Mutating a nanobody against a helix-turn-helix protein

The target is a helix-turn-helix domain-containing protein from Enterobacteriaceae: MDWIESDLSRRMTSAEVGQRAGYTRWHLQRLFKQVTGYTLVGYIRGRRMTVASELLRNSSLSIFDIHIQVGYDYGATFCYAFKQYFGMSASAFRNSNSDFSSKLIPPLR

The starting nanobody, numbered sequentially along its chain, is the first reference: QVQLVESGGGSVQAGGSLRLSCAASGVTSGILIMGWFRQAPGKQREFVAAIVVARGGTYYADSVKGRFTITRDNAKNTMYLQMDSLKPEDTAVYYCNAARISRTFRLEDYWGQGTQVTVSS

The two are predicted to dock like this:
């Protein structure tokens, strides 16, 4: 990504920059969605939340440790994202037996 | 962290065939998509073909559809591009690309060094 942006910004018009950067990202996202049914961003978010939910119920890891393991830089961002995704806090999720199987995304095989 | 090495480039007459390989090594778990891009002199890099590793779904640029076939050997972590009915317009440096998700779910992008394909009229 860095080499593409560096070369493009040195040699391209604004239209060419937008086209090249958008073209590469657009093709990857389009292919991934067509084949898997998920946008790439949606898949990553769903995988983060799925693994977090598994850790909450199947381990004694703190919510602090969990947010790090699933790739969030800040615990507050994780907690907000988790609540938006599941409709309850990570703490409440850990202490409940509610079934959220329909929201879980397994690893692609 | 992932290294991609292309091979199989070379010179061929129009109408001929070549097979490119891209071997992935290093931390290859989590590769989601592999693909081929090409760049001819004085032109922008363009998409050629891609494959979703988990399900084997493929996608081709219109200019190569029906002539090129992308496949992957999961056991060898190697992707192939079979190029048939080659045209002078296919002359370019071909680059292997991989999109990987890390163990902490961060997207990483890797490129090979490229292999030259030259098609003489």
């Amino acid at each position: 990504m860095d080499w593409i942006e560096s070369d493009l910004s040195r040699r391209m018009t604004s239209a060419e920059v937008g086209q090249r950067a958008g073209y590469t990202r657009w093709h990857l996202q389009r292919l991934f969605k067509q084949v898997t049914g998920y946008t790439l961003v949606g898949y990553i978010r769903g995988r983060r939340m799925t693994v977090a939910s598994e850790l909450l119920r199947n381990s004694s890891l703190s919510i602090f440790d969990i947010h790090i393991q699933v790739g969030y830089d800040y615990g507050a961002t994780f907690c907000y994202a988790f609540k938006q995704y599941f409709g309850m806090s990570a703490s409440a999720f850990r202490n409940s037996n509610s079934d959220f199987s329909s929201k879980l995304i397994p690893p692609l095989r | 962290q992932v290294q991609l090495v292309e091979s199989g480039g070379g010179s061929v007459q129009a109408g001929g065939s070549l097979r490119l390989s891209c071997a992935a090594s290093g931390v290859t778990s989590g590769i989601l998509i592999m693909g081929w891009f090409r760049q001819a002199p004085g032109k922008q890099r363009e998409f050629v073909a891609a494959i979703v590793v988990a399900r084997g779904g493929t996608y081709y640029a219109d200019s190569v559809k029906g002539r090129f076939t992308i496949t992957r050997d999961n056991a060898k972590n190697t992707m192939y591009l079979q190029m048939d009915s080659l045209k002078p317009e296919d002359t370019a440096v071909y680059y292997c690309n991989a999109a990987r998700i890390s163990r902490t779910f961060r997207l990483e992008d890797y490129w090979g060094q490229g292999t030259q394909v030259t098609v003489s009229s």

All structures here are predicted, and every effect on binding is a computational judgement of the modelled interface, not a measurement.

The first mutant is Leu32Val in the nanobody's CDR1, where leucine rests against target Phe32 and Tyr43. It scores level with the reference. Valine only grazes Phe32, but nanobody Ile101 picks up Tyr43, which may offset the shorter side chain.

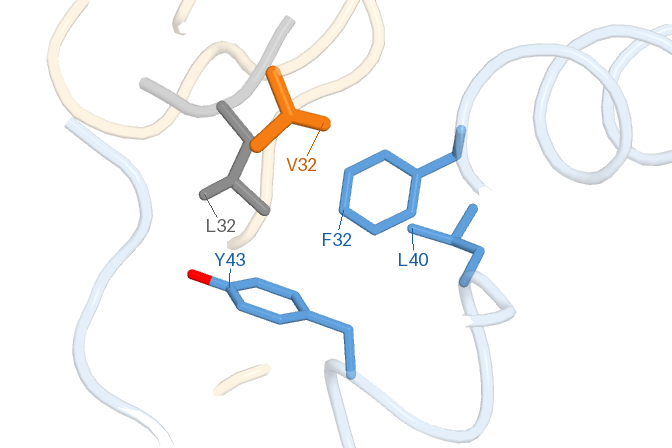
Leu32Val near target Phe32, Leu40 and Tyr43, with the old side chain gray, the new one orange and target residues blue. These views use one predicted model apiece and draw its polar contacts as dashes; the text follows the consensus of the predictions, so the two can differ.

Ile33Met replaces the next CDR1 residue, which contacts target Leu28 and Phe32. The score is essentially unchanged. Methionine keeps both and reaches Leu31, so this hydrophobic patch seems to accept either nonpolar shape.

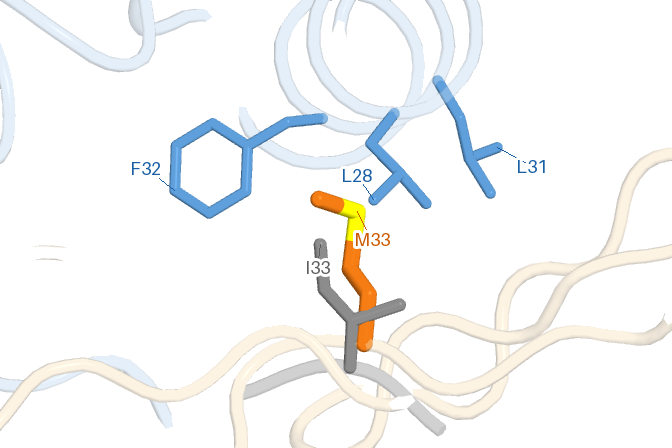
Ile33Met beside target Leu28, Leu31 and Phe32.

In CDR2, Arg55Ile changes an arginine lying against target Val35. The mutant ties with the reference in silico. Isoleucine covers the same valine, suggesting that the arginine's carbon chain supplies the contact and its charge is dispensable.

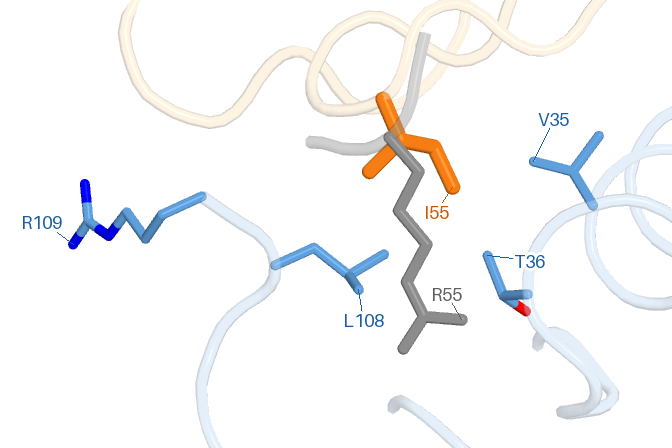
Arg55Ile with target Val35, Thr36, Leu108 and Arg109.

Phe105His alters a CDR3 residue that nestles among target Arg47, Arg48, Val51 and Val70 and hydrogen-bonds to Arg48 through its backbone. It underperforms in silico. Histidine retains only the packing against Arg48, probably because its polar ring is a poor partner for the valines.

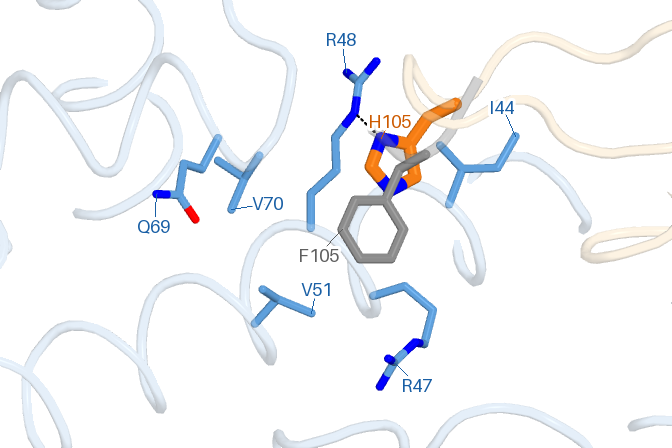
Phe105His among target Arg47, Arg48, Val51 and Val70.

Asp109Ser, also in CDR3, replaces a residue with no consistent target contact. It scores about the same as the reference. Serine forms a hydrogen bond to target Asp7, which may gain little because water can satisfy the same groups.

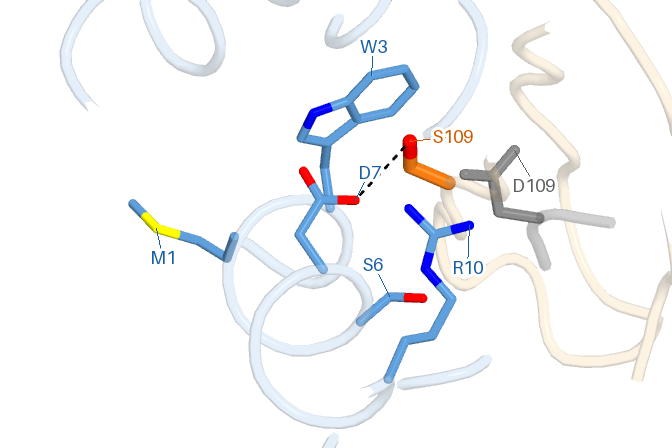
Asp109Ser near target Trp3, Ser6, Asp7 and Arg10.

Thr104Ile changes a CDR3 threonine that skims target Arg48 and the stretch from Ile68 to Gly71. The score holds steady. Isoleucine is just as loosely engaged, so its added hydrophobic surface apparently goes unused.

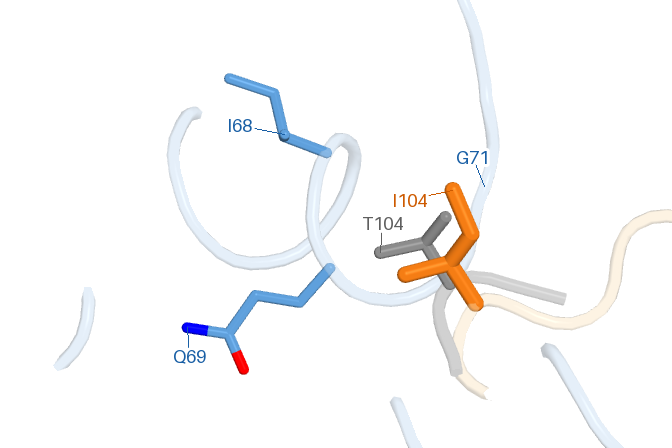
Thr104Ile next to target Ile68, Gln69 and Gly71.

Ala50Lys lengthens a CDR2 side chain that lightly brushes target Leu31. This mutant scores far below the reference. No reliable binding arrangement is predicted, leaving no contacts to interpret. A long, charged side chain plausibly cannot fit against this hydrophobic part of the target.

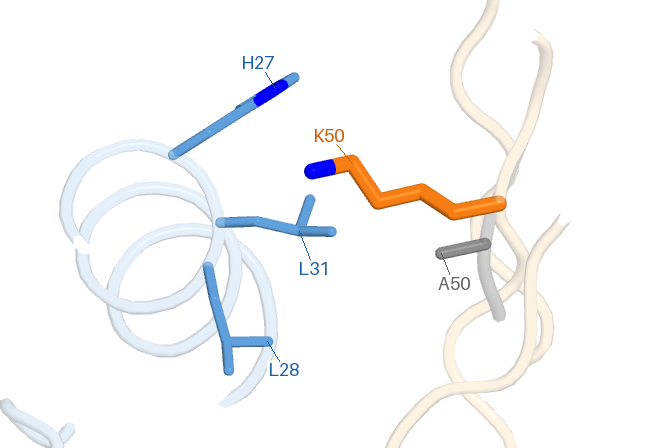
Ala50Lys with target His27, Leu28 and Leu31.

Ala54Tyr, in CDR2, replaces an alanine touching Leu108 and Arg109 at the target's C-terminus. It neither outperforms nor underperforms the reference. Tyrosine holds Leu108 but not Arg109, and the site appears to have room for a ring without rewarding it.

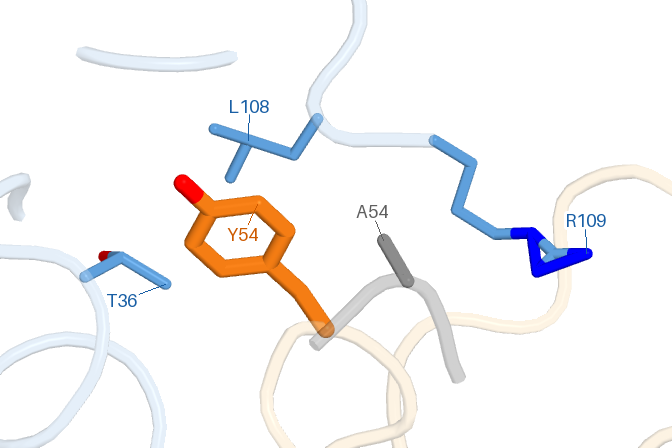
Ala54Tyr near target Thr36, Leu108 and Arg109.

Arg106Lys changes a CDR3 arginine that forms a salt bridge with target Asp73, hydrogen-bonds to the Gly71 backbone and sits near the like-charged Arg48. The result is a tie. Lysine preserves the salt bridge and leans on Gly71 without the hydrogen bond, so that bond seems optional.

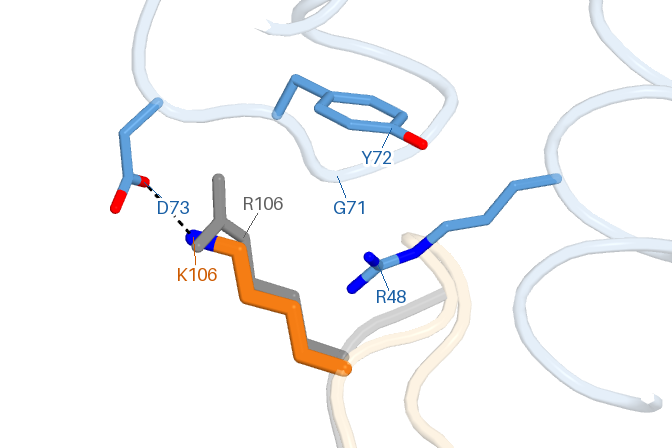
Arg106Lys with target Arg48, Gly71, Tyr72 and Asp73.

Val52Asn substitutes a CDR2 valine seated on target Leu31 and Val35. It scores below the reference. Asparagine keeps only Val35 and the nanobody shifts, with its Ile33 leaving target Leu28 and its Arg45 meeting target Tyr23. A polar amide likely disrupts the hydrophobic packing that positions this loop.

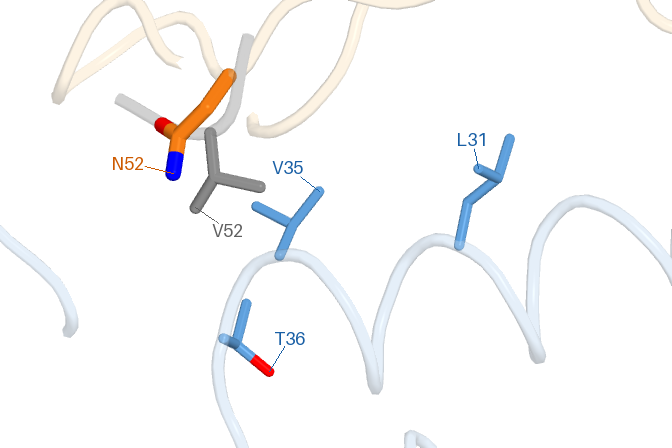
Val52Asn against target Leu31, Val35 and Thr36.

Phe105Arg returns to the CDR3 phenylalanine held by target Arg47, Arg48, Val51 and Val70. The mutant underperforms by a wide margin in silico. The complex can no longer be modelled with confidence. The likely cause is a positive charge forced between two arginines and onto nonpolar valines.

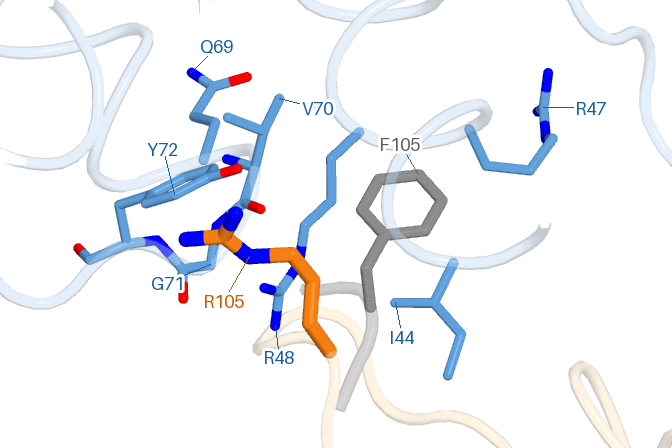
Phe105Arg laid onto the reference's pose, near target Ile44, Arg47, Arg48 and Val70.

Arg106Gln removes the nanobody charge that pairs with target Asp73, on the side chain that also bonds to Gly71. The score barely moves. Glutamine keeps the hydrogen bond to the Gly71 backbone and has no salt bridge. Taken with the lysine mutant, this suggests that neither interaction is essential by itself.

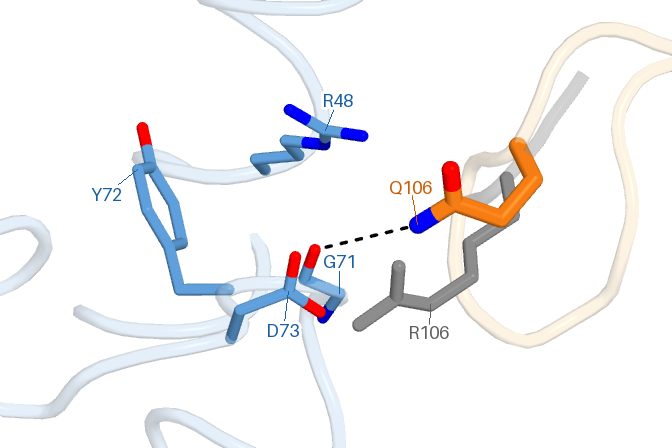
Arg106Gln with target Arg48, Gly71, Tyr72 and Asp73.

Phe105Leu puts an aliphatic side chain in place of the CDR3 ring contacting target Arg47, Arg48, Val51 and Val70. It outperforms the reference in silico and becomes the new reference. Leucine keeps the backbone hydrogen bond to Arg48 and sits against Arg48 and both valines. It adds no new partner, so the contacts do not fully explain the gain. The site evidently needs no aromatic ring, and a compact hydrophobe may fit more comfortably.

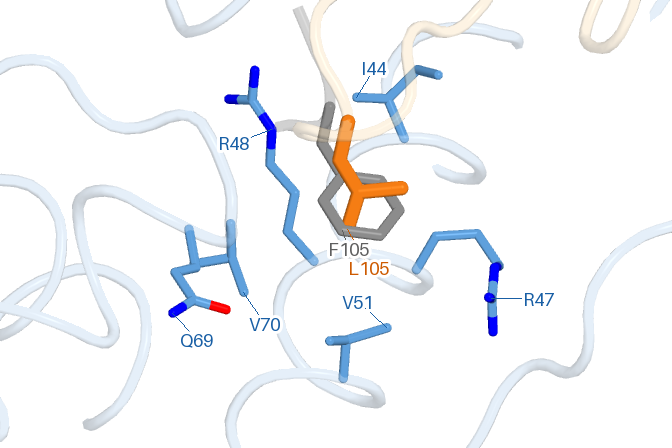
Phe105Leu among target Arg47, Arg48, Val51 and Val70.

Tyr59Leu, made on the Leu105 background, changes a CDR2 tyrosine that in this reference lies on target Leu31. It scores above the reference and is carried forward. Leucine contacts both His27 and Leu31. Nanobody Leu32 and Ile33 now reach target Leu40, and Ile33 trades target Phe32 for Leu31, while nanobody Ala54 loses target Leu108. The smaller side chain may let CDR1 settle more closely onto the hydrophobic face.

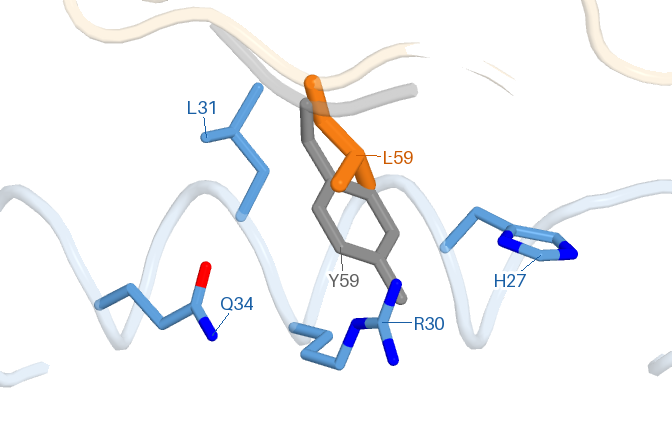
Tyr59Leu beside target His27, Arg30, Leu31 and Gln34.

Leu105Lys replaces the CDR3 leucine, which in the current reference touches target Arg47, Arg48, Val51 and Val70. It scores well below that reference, a large drop. Lysine retains the backbone bond and packing with Arg48, but loses both valines and brings its charge close to Arg47. The CDR1 contacts with target Leu40 also disappear. As with arginine, repulsion and lost hydrophobic packing are the probable costs, and the backbone bond does not make up for them.

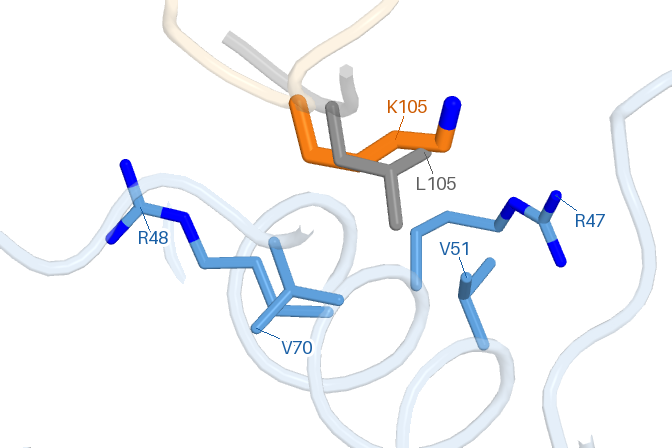
Leu105Lys among target Arg47, Arg48, Val51 and Val70.

Gly57Phe adds a ring to a CDR2 glycine that only glances off target Leu31 and Val35. The mutant underperforms in silico. Phenylalanine does meet Val35, but nanobody Leu32 and Ile33 lose target Leu40, and nanobody Val52 loses target Phe32. The bulk may push neighboring residues off their partners, or the loop may need glycine's flexibility.

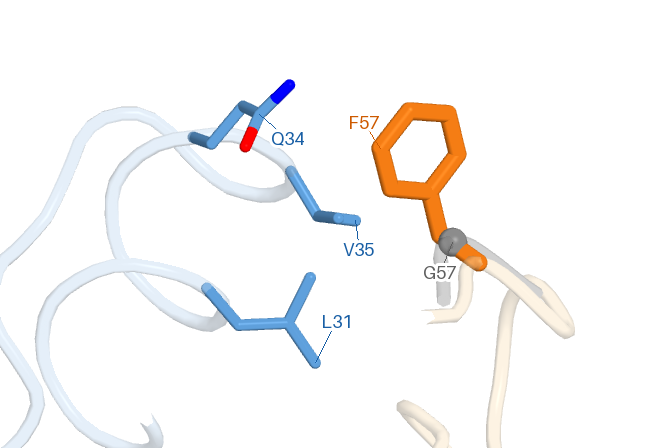
Gly57Phe near target Leu31, Gln34 and Val35.

Asp109Leu tries a hydrophobe at the CDR3 aspartate that has no lasting target partner. It scores on a par with the reference. Leucine just brushes target Leu28, and contacts elsewhere reshuffle with no net benefit. Like the serine mutant, it suggests a permissive position.

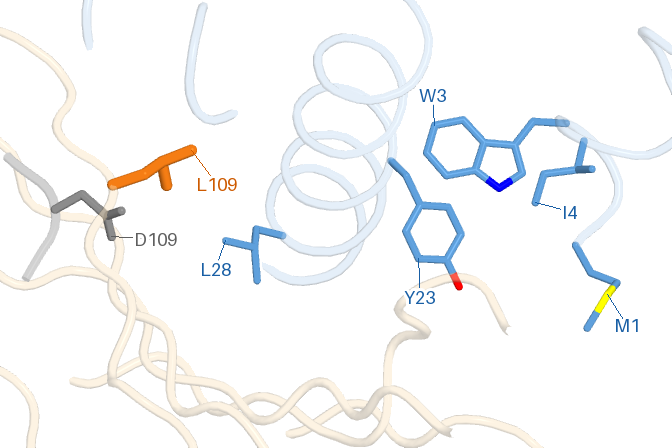
Asp109Leu with target Trp3, Ile4, Tyr23 and Leu28.

Tyr110Gln changes the adjacent CDR3 residue, which also lacks a stable contact with the target. There is no appreciable change in score. Glutamine finds no partner either, consistent with a side chain outside the interface.

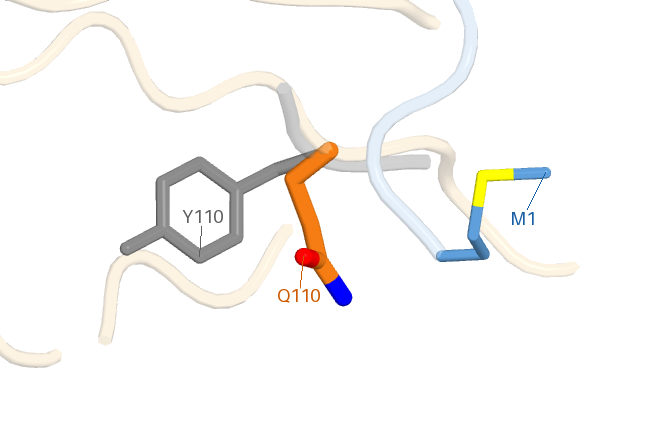
Tyr110Gln near target Met1.

The best design is the starting nanobody with Tyr59Leu + Phe105Leu. It scores far above the start, and its predicted interface is moderately confident. Its sequence is: QVQLVESGGGSVQAGGSLRLSCAASGVTSGILIMGWFRQAPGKQREFVAAIVVARGGTLYADSVKGRFTITRDNAKNTMYLQMDSLKPEDTAVYYCNAARISRTLRLEDYWGQGTQVTVSS

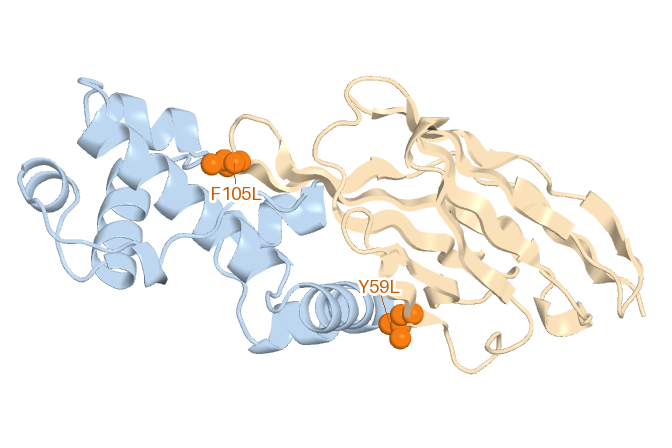
The final complex, with the target pale blue, the nanobody pale orange and the side chains that differ from the start as orange spheres.

The predictions favor a binder that covers two hydrophobic areas of this target with modestly sized nonpolar side chains. One is the site formed by target Val51, Val70, Arg47 and Arg48. It takes nanobody residue 105, whose backbone hydrogen-bonds to Arg48. Leucine is preferred there over phenylalanine, histidine is worse than phenylalanine, and lysine and arginine are strongly disfavored. Nanobody Ile101 and Leu107 extend this packing to target Ile44.

The other is the face made by target His27, Leu28, Leu31, Phe32, Val35, Leu40 and Tyr43, covered by nanobody Leu32, Ile33, Val52 and Leu59, with framework Phe37 and Phe47 alongside. Here the predictions favor leucine over tyrosine at 59, a nonpolar residue at 52, and small residues at 50 and 57. Valine at 32 and methionine at 33 are tolerated.

Nanobody position 106 accepts arginine, lysine or glutamine facing target Gly71 and Asp73, and the substitutions tried at 54, 55, 104, 109 and 110 make little difference to predicted binding. The changes to avoid are positive charge beside the target's arginine pair, polar or charged groups on its hydrophobic face, and bulk that gains a local contact at the expense of neighboring packing.